Editing a minibinder against MxaH

The target was the MxaH protein of Advenella sp. S44, or possibly one domain of it. Every structure and every effect on binding described here was computed rather than measured.

Target sequence: MVLLAAILSGCGEEPQEDPVLTAPTIVTQDDELTKDWLKREDNVDPAQWMAEKEAANDPAYDKEAATAEIRELLDRANENFVESARMIANRAVQLQNTLASKGINERARDIIVKLNSIKNPSIQSARFGALCQYYSTLREQGMSSDDALNTLSRHDASQMH

Starting design: MSNDDIEDEEDLLEDFIEVFKFQFEMTGGSQEGLSKVVESFKEFNPDASEELFELIEKMANEMSKQPDEDEAIEEMRKQAREFVAKKKKK

The predicted pose of the binder on its target:
């Protein structure tokens, strides 16, 4: 019942400097890349944001290649989890930071790969953030990454430990 | 992070409800188990709003007295919807 009128008529407002019409592409500015959490209105490519955080450790880091790889990982995770790519990125970075504060070093992109790979139909019903919280709990208890992933994948929600 | 991003807070509430459901199934909704869920949520989401923390504490306290998981989850979803609706008026 709700119809969309596709009225995209911003043309009268812009001078000729440069095309506002290129704005639909993802435009990410440096100060937005330093955020700790991406809000919906921030207009930030989550993959670029994650790549920027990775690059902080390596000045020879190829940010463009990393962004493309991370975007593919986010797209695949978004097919399996109900969250948006932005929220998946936020949770992965958050989990990376939480684990780092406990002396456990895992990159956010590797967290995405691991949690996307252990899909058990009964576990966490497809919310990435809930898997992040359970993975964090298991790792903080001293489980290795592999043991935590095996625990999450072998057990439906009714298993304990 | 402030409490301005209601869609993000809605996602946090859905995560809490799913973690709560998992914990309820594992422990039967014990007060100790639910307190650990709240503690874990706060540790994992330190920048969430104070109002959100108050809500999840209220949820955990009320639901520790609810013996039926399905009723507990339904009540939590109702309170989550009310929280989101209230915040959208801002």
């Amino acid at each position: 019942m709700v119809l969309l009128a596709a009225i995209l008529s911003g043309c009268g407002e812009e001078p000729q400097e440069d095309p506002v019409l290129t704005a639909p592409t993802i435009v990410t500015q440096d100060d937005e890349l330093t955020k700790d959490w991406l809000k919906r209105e921030d207009n930030v490519d989550p993959a670029q944001w994650m790549a920027e955080k990775e690059a902080a450790n390596d000045p020879a880091y190829d940010k463009e290649a990393a962004t493309a790889e991370i975007r593919e990982l986010l797209d695949r995770a978004n097919e399996n989890f109900v969250e948006s790519a932005r929220m998946i990125a936020n949770r992965a970075v958050q989990l990376q930071n939480t684990l780092a504060s406990k002396g456990i070093n895992e990159r956010a992109r590797d967290i995405i790969v691991k949690l996307n790979s252990i899909k058990n139909p009964s576990i966490q019903s497809a919310r990435f953030g809930a898997l992040c919280q359970y993975y964090s709990t298991l790792r903080e208890q001293g489980m290795s990454s592999d043991d935590a992933l095996n625990t999450l994948s072998r057990h439906d929600a009714s298993q304990m430990h | 992070m402030s409490n301005d991003d209601i869609e993000d807070e809605e996602d946090l509430l859905e995560d809490f409800i799913e973690v709560f459901k998992f914990q309820f199934e594992m422990t039967g909704g014990s007060q100790e188990g639910l307190s650990k869920v709240v503690e874990s949520f706060k540790e994992f989401n330190p920048d969430a709003s104070e109002e959100l923390f108050e809500l999840i504490e209220k949820m955990a306290n009320e639901m520790s007295k609810q013996p039926d998981e399905d009723e507990a989850i339904e009540e939590m979803r109702k309170q989550a919807r009310e929280f989101v609706a209230k915040k959208k008026k801002k």

The starting design, a 90-residue minibinder, met the target mainly through its first two helices. On helix 1, the acidic Glu7, Asp8, Asp11 and Asp15 formed salt bridges with a group of target arginines: Arg40, Arg86, Arg91 and Arg127. Farther along, binder Val19 and Phe22 rested against target Tyr134. On helix 2, Glu43 paired with target Lys102, and Phe44 lay among target Arg91, Gln94, Leu95 and Cys132. Each new design was compared with its parent, the best design up to that point.

Design 1. Introduced into the starting binder, p.Glu25Ile was a predicted setback for binding. On helix 1, Glu25 had no consistent partner, and isoleucine only grazed target Ala157. Meanwhile, binder Glu7 and Asp8 lost their salt bridges to target Arg40 and Arg86, which may explain the cost.

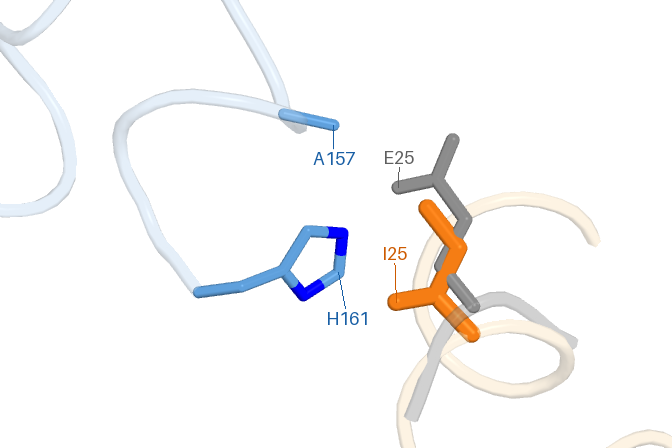
The p.Glu25Ile site near target Ala157 and His161, with the old binder overlaid on the new pose (old side chain gray, new orange, target residues blue). Dashes in these pictures mark polar contacts in a single prediction; the text counts only contacts that most of the models share.

Design 2. The computed effect of p.Ser40Gly on binding was neutral. The helix 2 serine had brushed target Gln133 and Thr137, while glycine brushed only Gln133. Such light contact apparently contributed little.

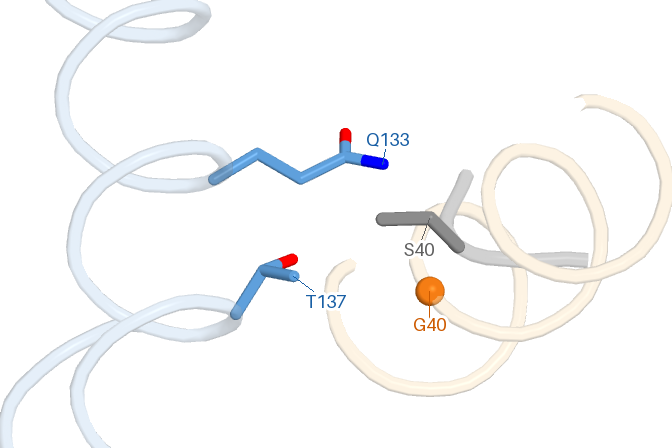
The p.Ser40Gly site with target Gln133 and Thr137.

Design 3. After p.Phe41Tyr, the binder was predicted to lose affinity relative to the parent. The hydroxyl-bearing ring on helix 2 sat more fully against target Gln133, but binder Asp11 lost a backbone hydrogen bond with target Arg127. Other shifts looked favorable, so the contacts offered no clear explanation.

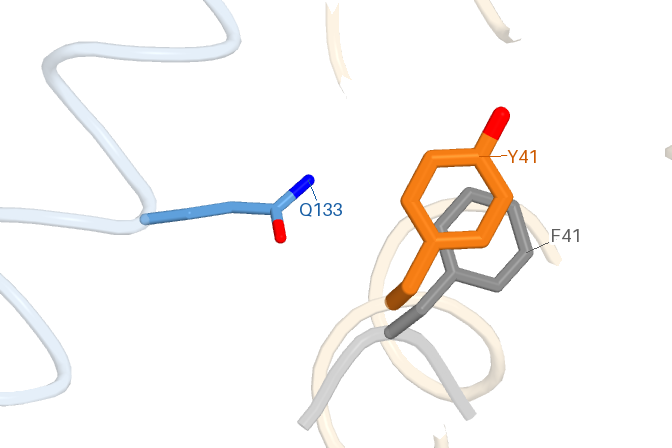
The p.Phe41Tyr site with target Gln133.

Design 4. Applying p.Glu25Lys yielded a binder modelled as equivalent to the parent. Neither side chain held a steady target contact. Since charge reversal was tolerated and isoleucine was not, this position may simply prefer a polar, helix-friendly residue.

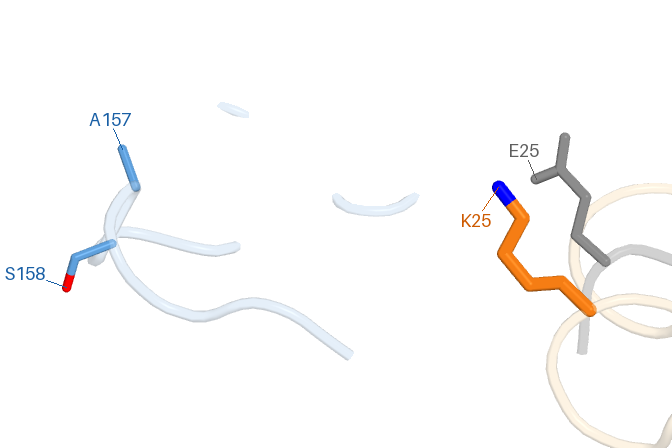
The p.Glu25Lys site with target Ala157 and Ser158.

Design 5. Introduced at the binder's N-terminus, p.Met1Ile was a neutral change for predicted binding. Neither hydrophobic residue settled on the target in this comparison, so there was presumably little to gain or lose.

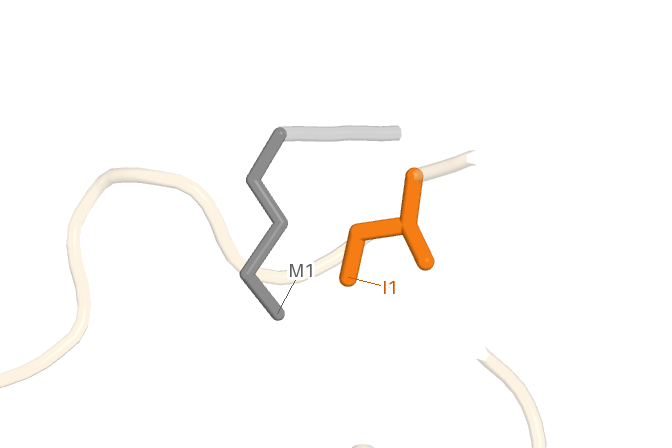
The p.Met1Ile site, with the old binder overlaid on the new pose and no target residue near enough to draw.

Design 6. The predicted effect of p.Phe44Leu on binding was favorable. On helix 2, phenylalanine had lain against target Arg91, Gln94, Leu95 and Cys132; leucine kept Leu95 and met target Thr98, Gln133 and Ser136. Binder Ser40 gained a hydrogen bond to target Thr137, and binder Glu43 a backbone hydrogen bond with target Thr98. The smaller, still hydrophobic side chain probably let the helix seat better. This design became the parent.

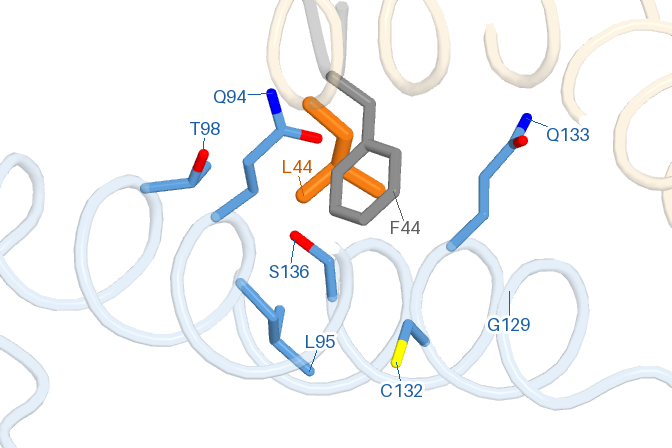
The p.Phe44Leu site among target residues including Gln94, Leu95, Thr98 and Gln133.

Design 7. After p.Ser40Thr, computed affinity was on a par with the parent's. Serine's hydrogen bond to target Thr137 gave way to threonine's packing against target Gln133, apparently an even trade.

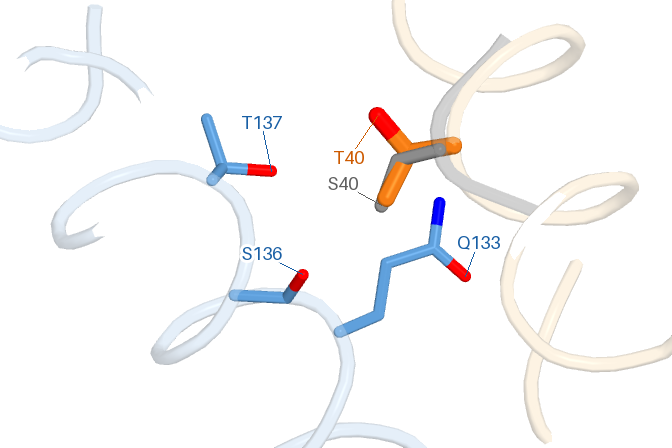
The p.Ser40Thr site with target Gln133, Ser136 and Thr137.

Design 8. Applying p.Ser40Arg yielded a binder expected to match the parent. Arginine kept the hydrogen bond to target Thr137 and lay along both that residue and target Gln133. The cost of ordering a long, flexible side chain may have cancelled the added contact, and Ser40 was retained.

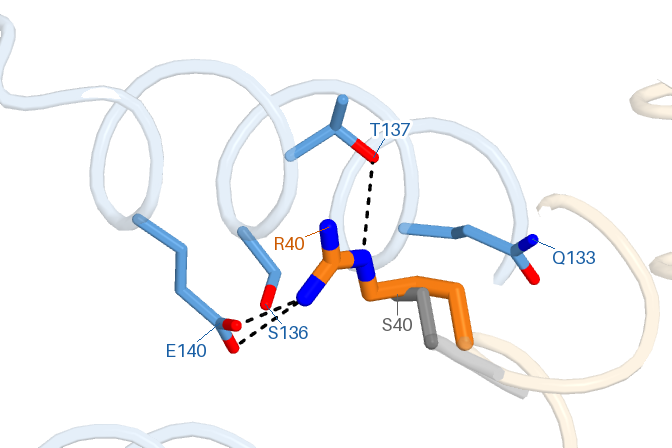
The p.Ser40Arg site with target Gln133, Ser136, Thr137 and Glu140.

Design 9. Introduced into the loop after helix 2, p.Asn45Gln set predicted binding back. Asparagine had hydrogen-bonded to target Arg91, whereas glutamine merely skimmed target Gln94. Both carry an amide, so the extra methylene likely put that group out of position.

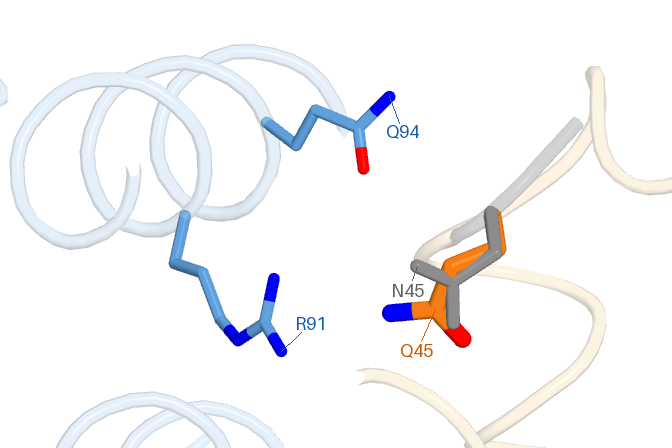
The p.Asn45Gln site with target Arg91 and Gln94.

Design 10. The modelled effect of p.Phe22Met on binding was favorable. This helix 1 position lay against target Tyr134 and His155 both before and after, but neighboring binder Gln23 gained a hydrogen bond to Tyr134. Farther away, binder Met1 met target Trp37, and binder Asp5 paired with target Arg40. Flexible methionine may have accommodated the tyrosine better than a rigid ring did. The edit was carried forward alongside Leu44.

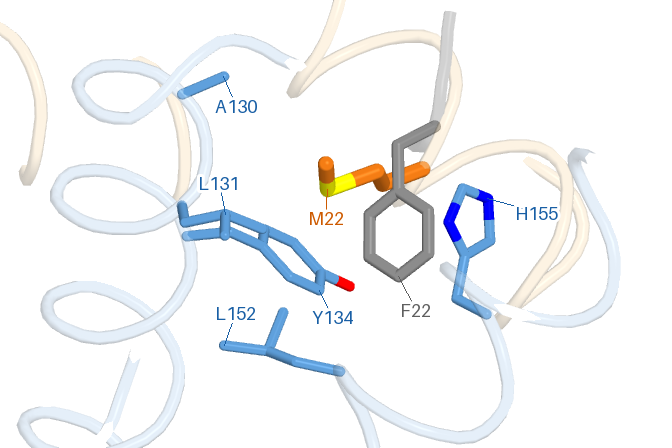
The p.Phe22Met site among target residues including Ala130, Tyr134 and His155.

Design 11. After p.Leu12Arg, predicted affinity fell below the parent's. The helix 1 leucine had leaned on target Arg91. Arginine reached target Trp37 but brought its positive charge close to Arg91, and the binder's N-terminal contacts were reshuffled. Repulsion was a plausible cause in so basic a region.

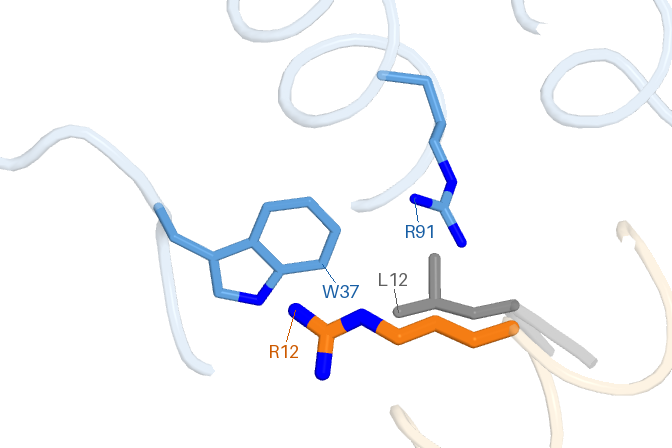
The p.Leu12Arg site with target Trp37 and Arg91.

Design 12. Applying p.Leu44Ser yielded a binder predicted to hold the target more loosely. A backbone hydrogen bond with target Gln94 survived, but packing against target Gln94, Leu95, Thr98 and Gln133 vanished. Serine was probably too small and polar to fill the site, and new hydrogen bonds from binder Ser40 to target Gln133 did not compensate.

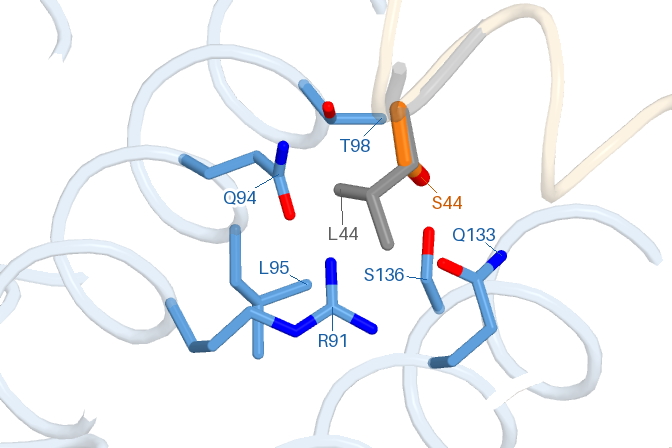
The p.Leu44Ser site among target residues including Gln94, Leu95, Thr98 and Gln133.

Design 13. Introduced into the N-terminal loop, p.Asp5Glu was a setback for computed binding. The longer acid switched its salt bridge from target Arg40 to target Lys39. Binder Asp8 also lost a bridge to Arg40, and binder Met1 left target Trp37, suggesting that reach mattered even with charge conserved.

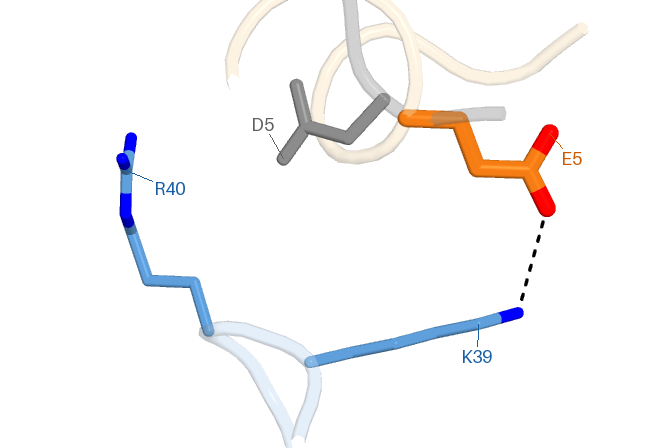
The p.Asp5Glu site with target Lys39 and Arg40.

Design 14. The effect of p.Met26Arg was predicted to be favorable for binding. On helix 1, methionine had rested against target Tyr134, Thr151 and His155. Arginine kept the Thr151 contact and hydrogen-bonded to Tyr134, whose hydroxyl probably suited its polar tip. Elsewhere, binder Asn45 gained a hydrogen bond to target Arg91, while binder Glu43 lost its backbone bond with target Thr98. Arg26 joined Met22 and Leu44 in the parent.

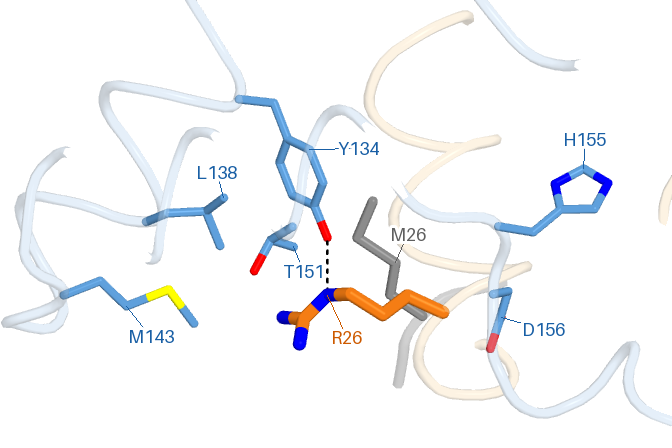
The p.Met26Arg site among target residues including Tyr134, Thr151 and His155.

Design 15. After p.Glu18Leu, expected affinity stayed level with the parent's. The helix 1 leucine kept glutamate's contact with target Ala130 and added target Arg127. Losses elsewhere, including binder Asp8's hydrogen bond to target Trp37, may have offset this, and the edit was not kept.

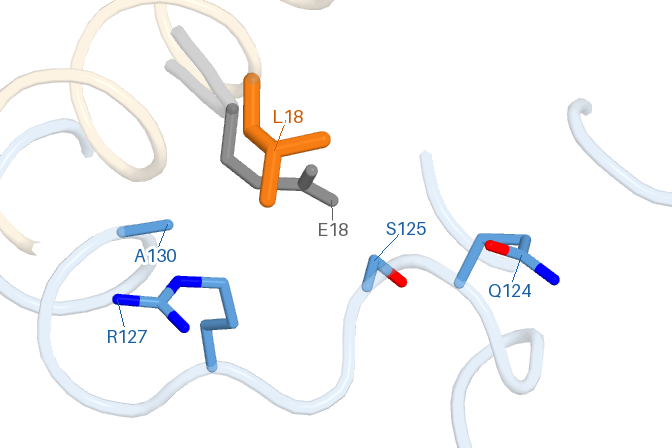
The p.Glu18Leu site with target Gln124, Ser125, Arg127 and Ala130.

Design 16. Applying p.Lys36Arg yielded a binder modelled as looser than the parent. Both basic side chains on helix 2 lay against target Gln141, so the local contact did not explain the result. The cost may have been indirect: binder Asp15 lost its hydrogen bond to the backbone of target Ala130, and binder Gln23 its packing against target Tyr134.

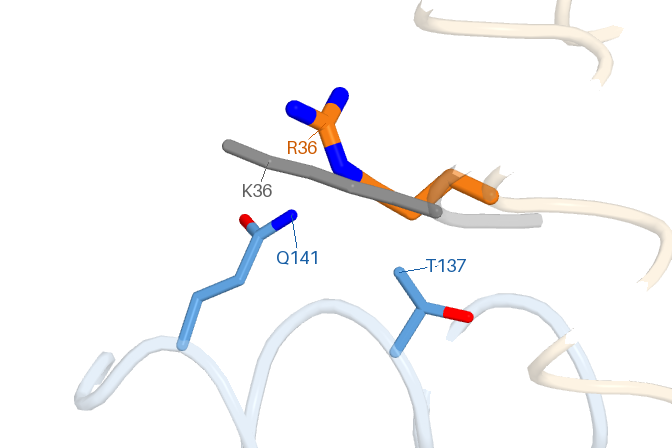
The p.Lys36Arg site with target Thr137 and Gln141.

The best overall was design 14, p.Phe22Met+p.Met26Arg+p.Phe44Leu. It was predicted to bind far better than the starting design, and its interface was modelled with confidence.

Final sequence: MSNDDIEDEEDLLEDFIEVFKMQFERTGGSQEGLSKVVESFKELNPDASEELFELIEKMANEMSKQPDEDEAIEEMRKQAREFVAKKKKK

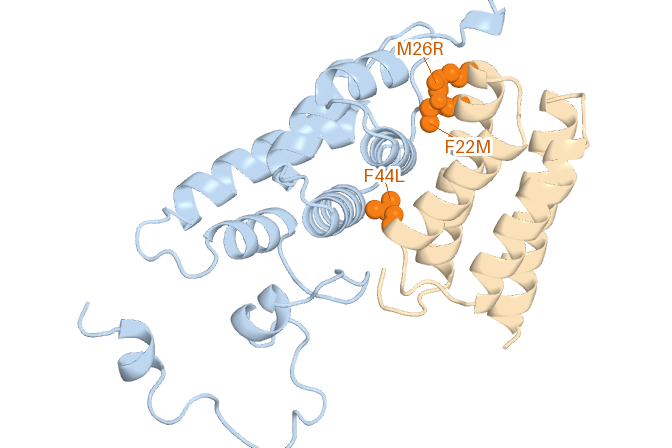
The whole final complex, with the target pale blue, the binder pale orange and the side chains changed from the start as orange spheres.

Against the target's arginine-rich patch, the predictions favored an acidic face on helix 1. Binder Glu7, Asp8, Asp11 and Asp15 supplied salt bridges in both the starting and final designs, although none was edited to test its worth. Nearby, leucine was preferred to a positive charge at binder position 12. Around target Tyr134, the predictions favored flexible, hydrophobic methionine at binder position 22, alongside packing from binder Val19 and hydrogen bonds from binder Gln23 and Arg26. Against target Leu95 and Thr98, they favored a medium-sized hydrophobic side chain at binder position 44, where leucine outdid both phenylalanine and serine.

Binder position 40 tolerated every replacement tried, and positions 1 and 18 each tolerated one, all without predicted gain. The predictions argued against isoleucine at binder position 25, and against assuming that conservative edits are harmless: lengthening binder Asp5 or Asn45, adding a hydroxyl to Phe41 and exchanging Lys36 for arginine each weakened computed binding.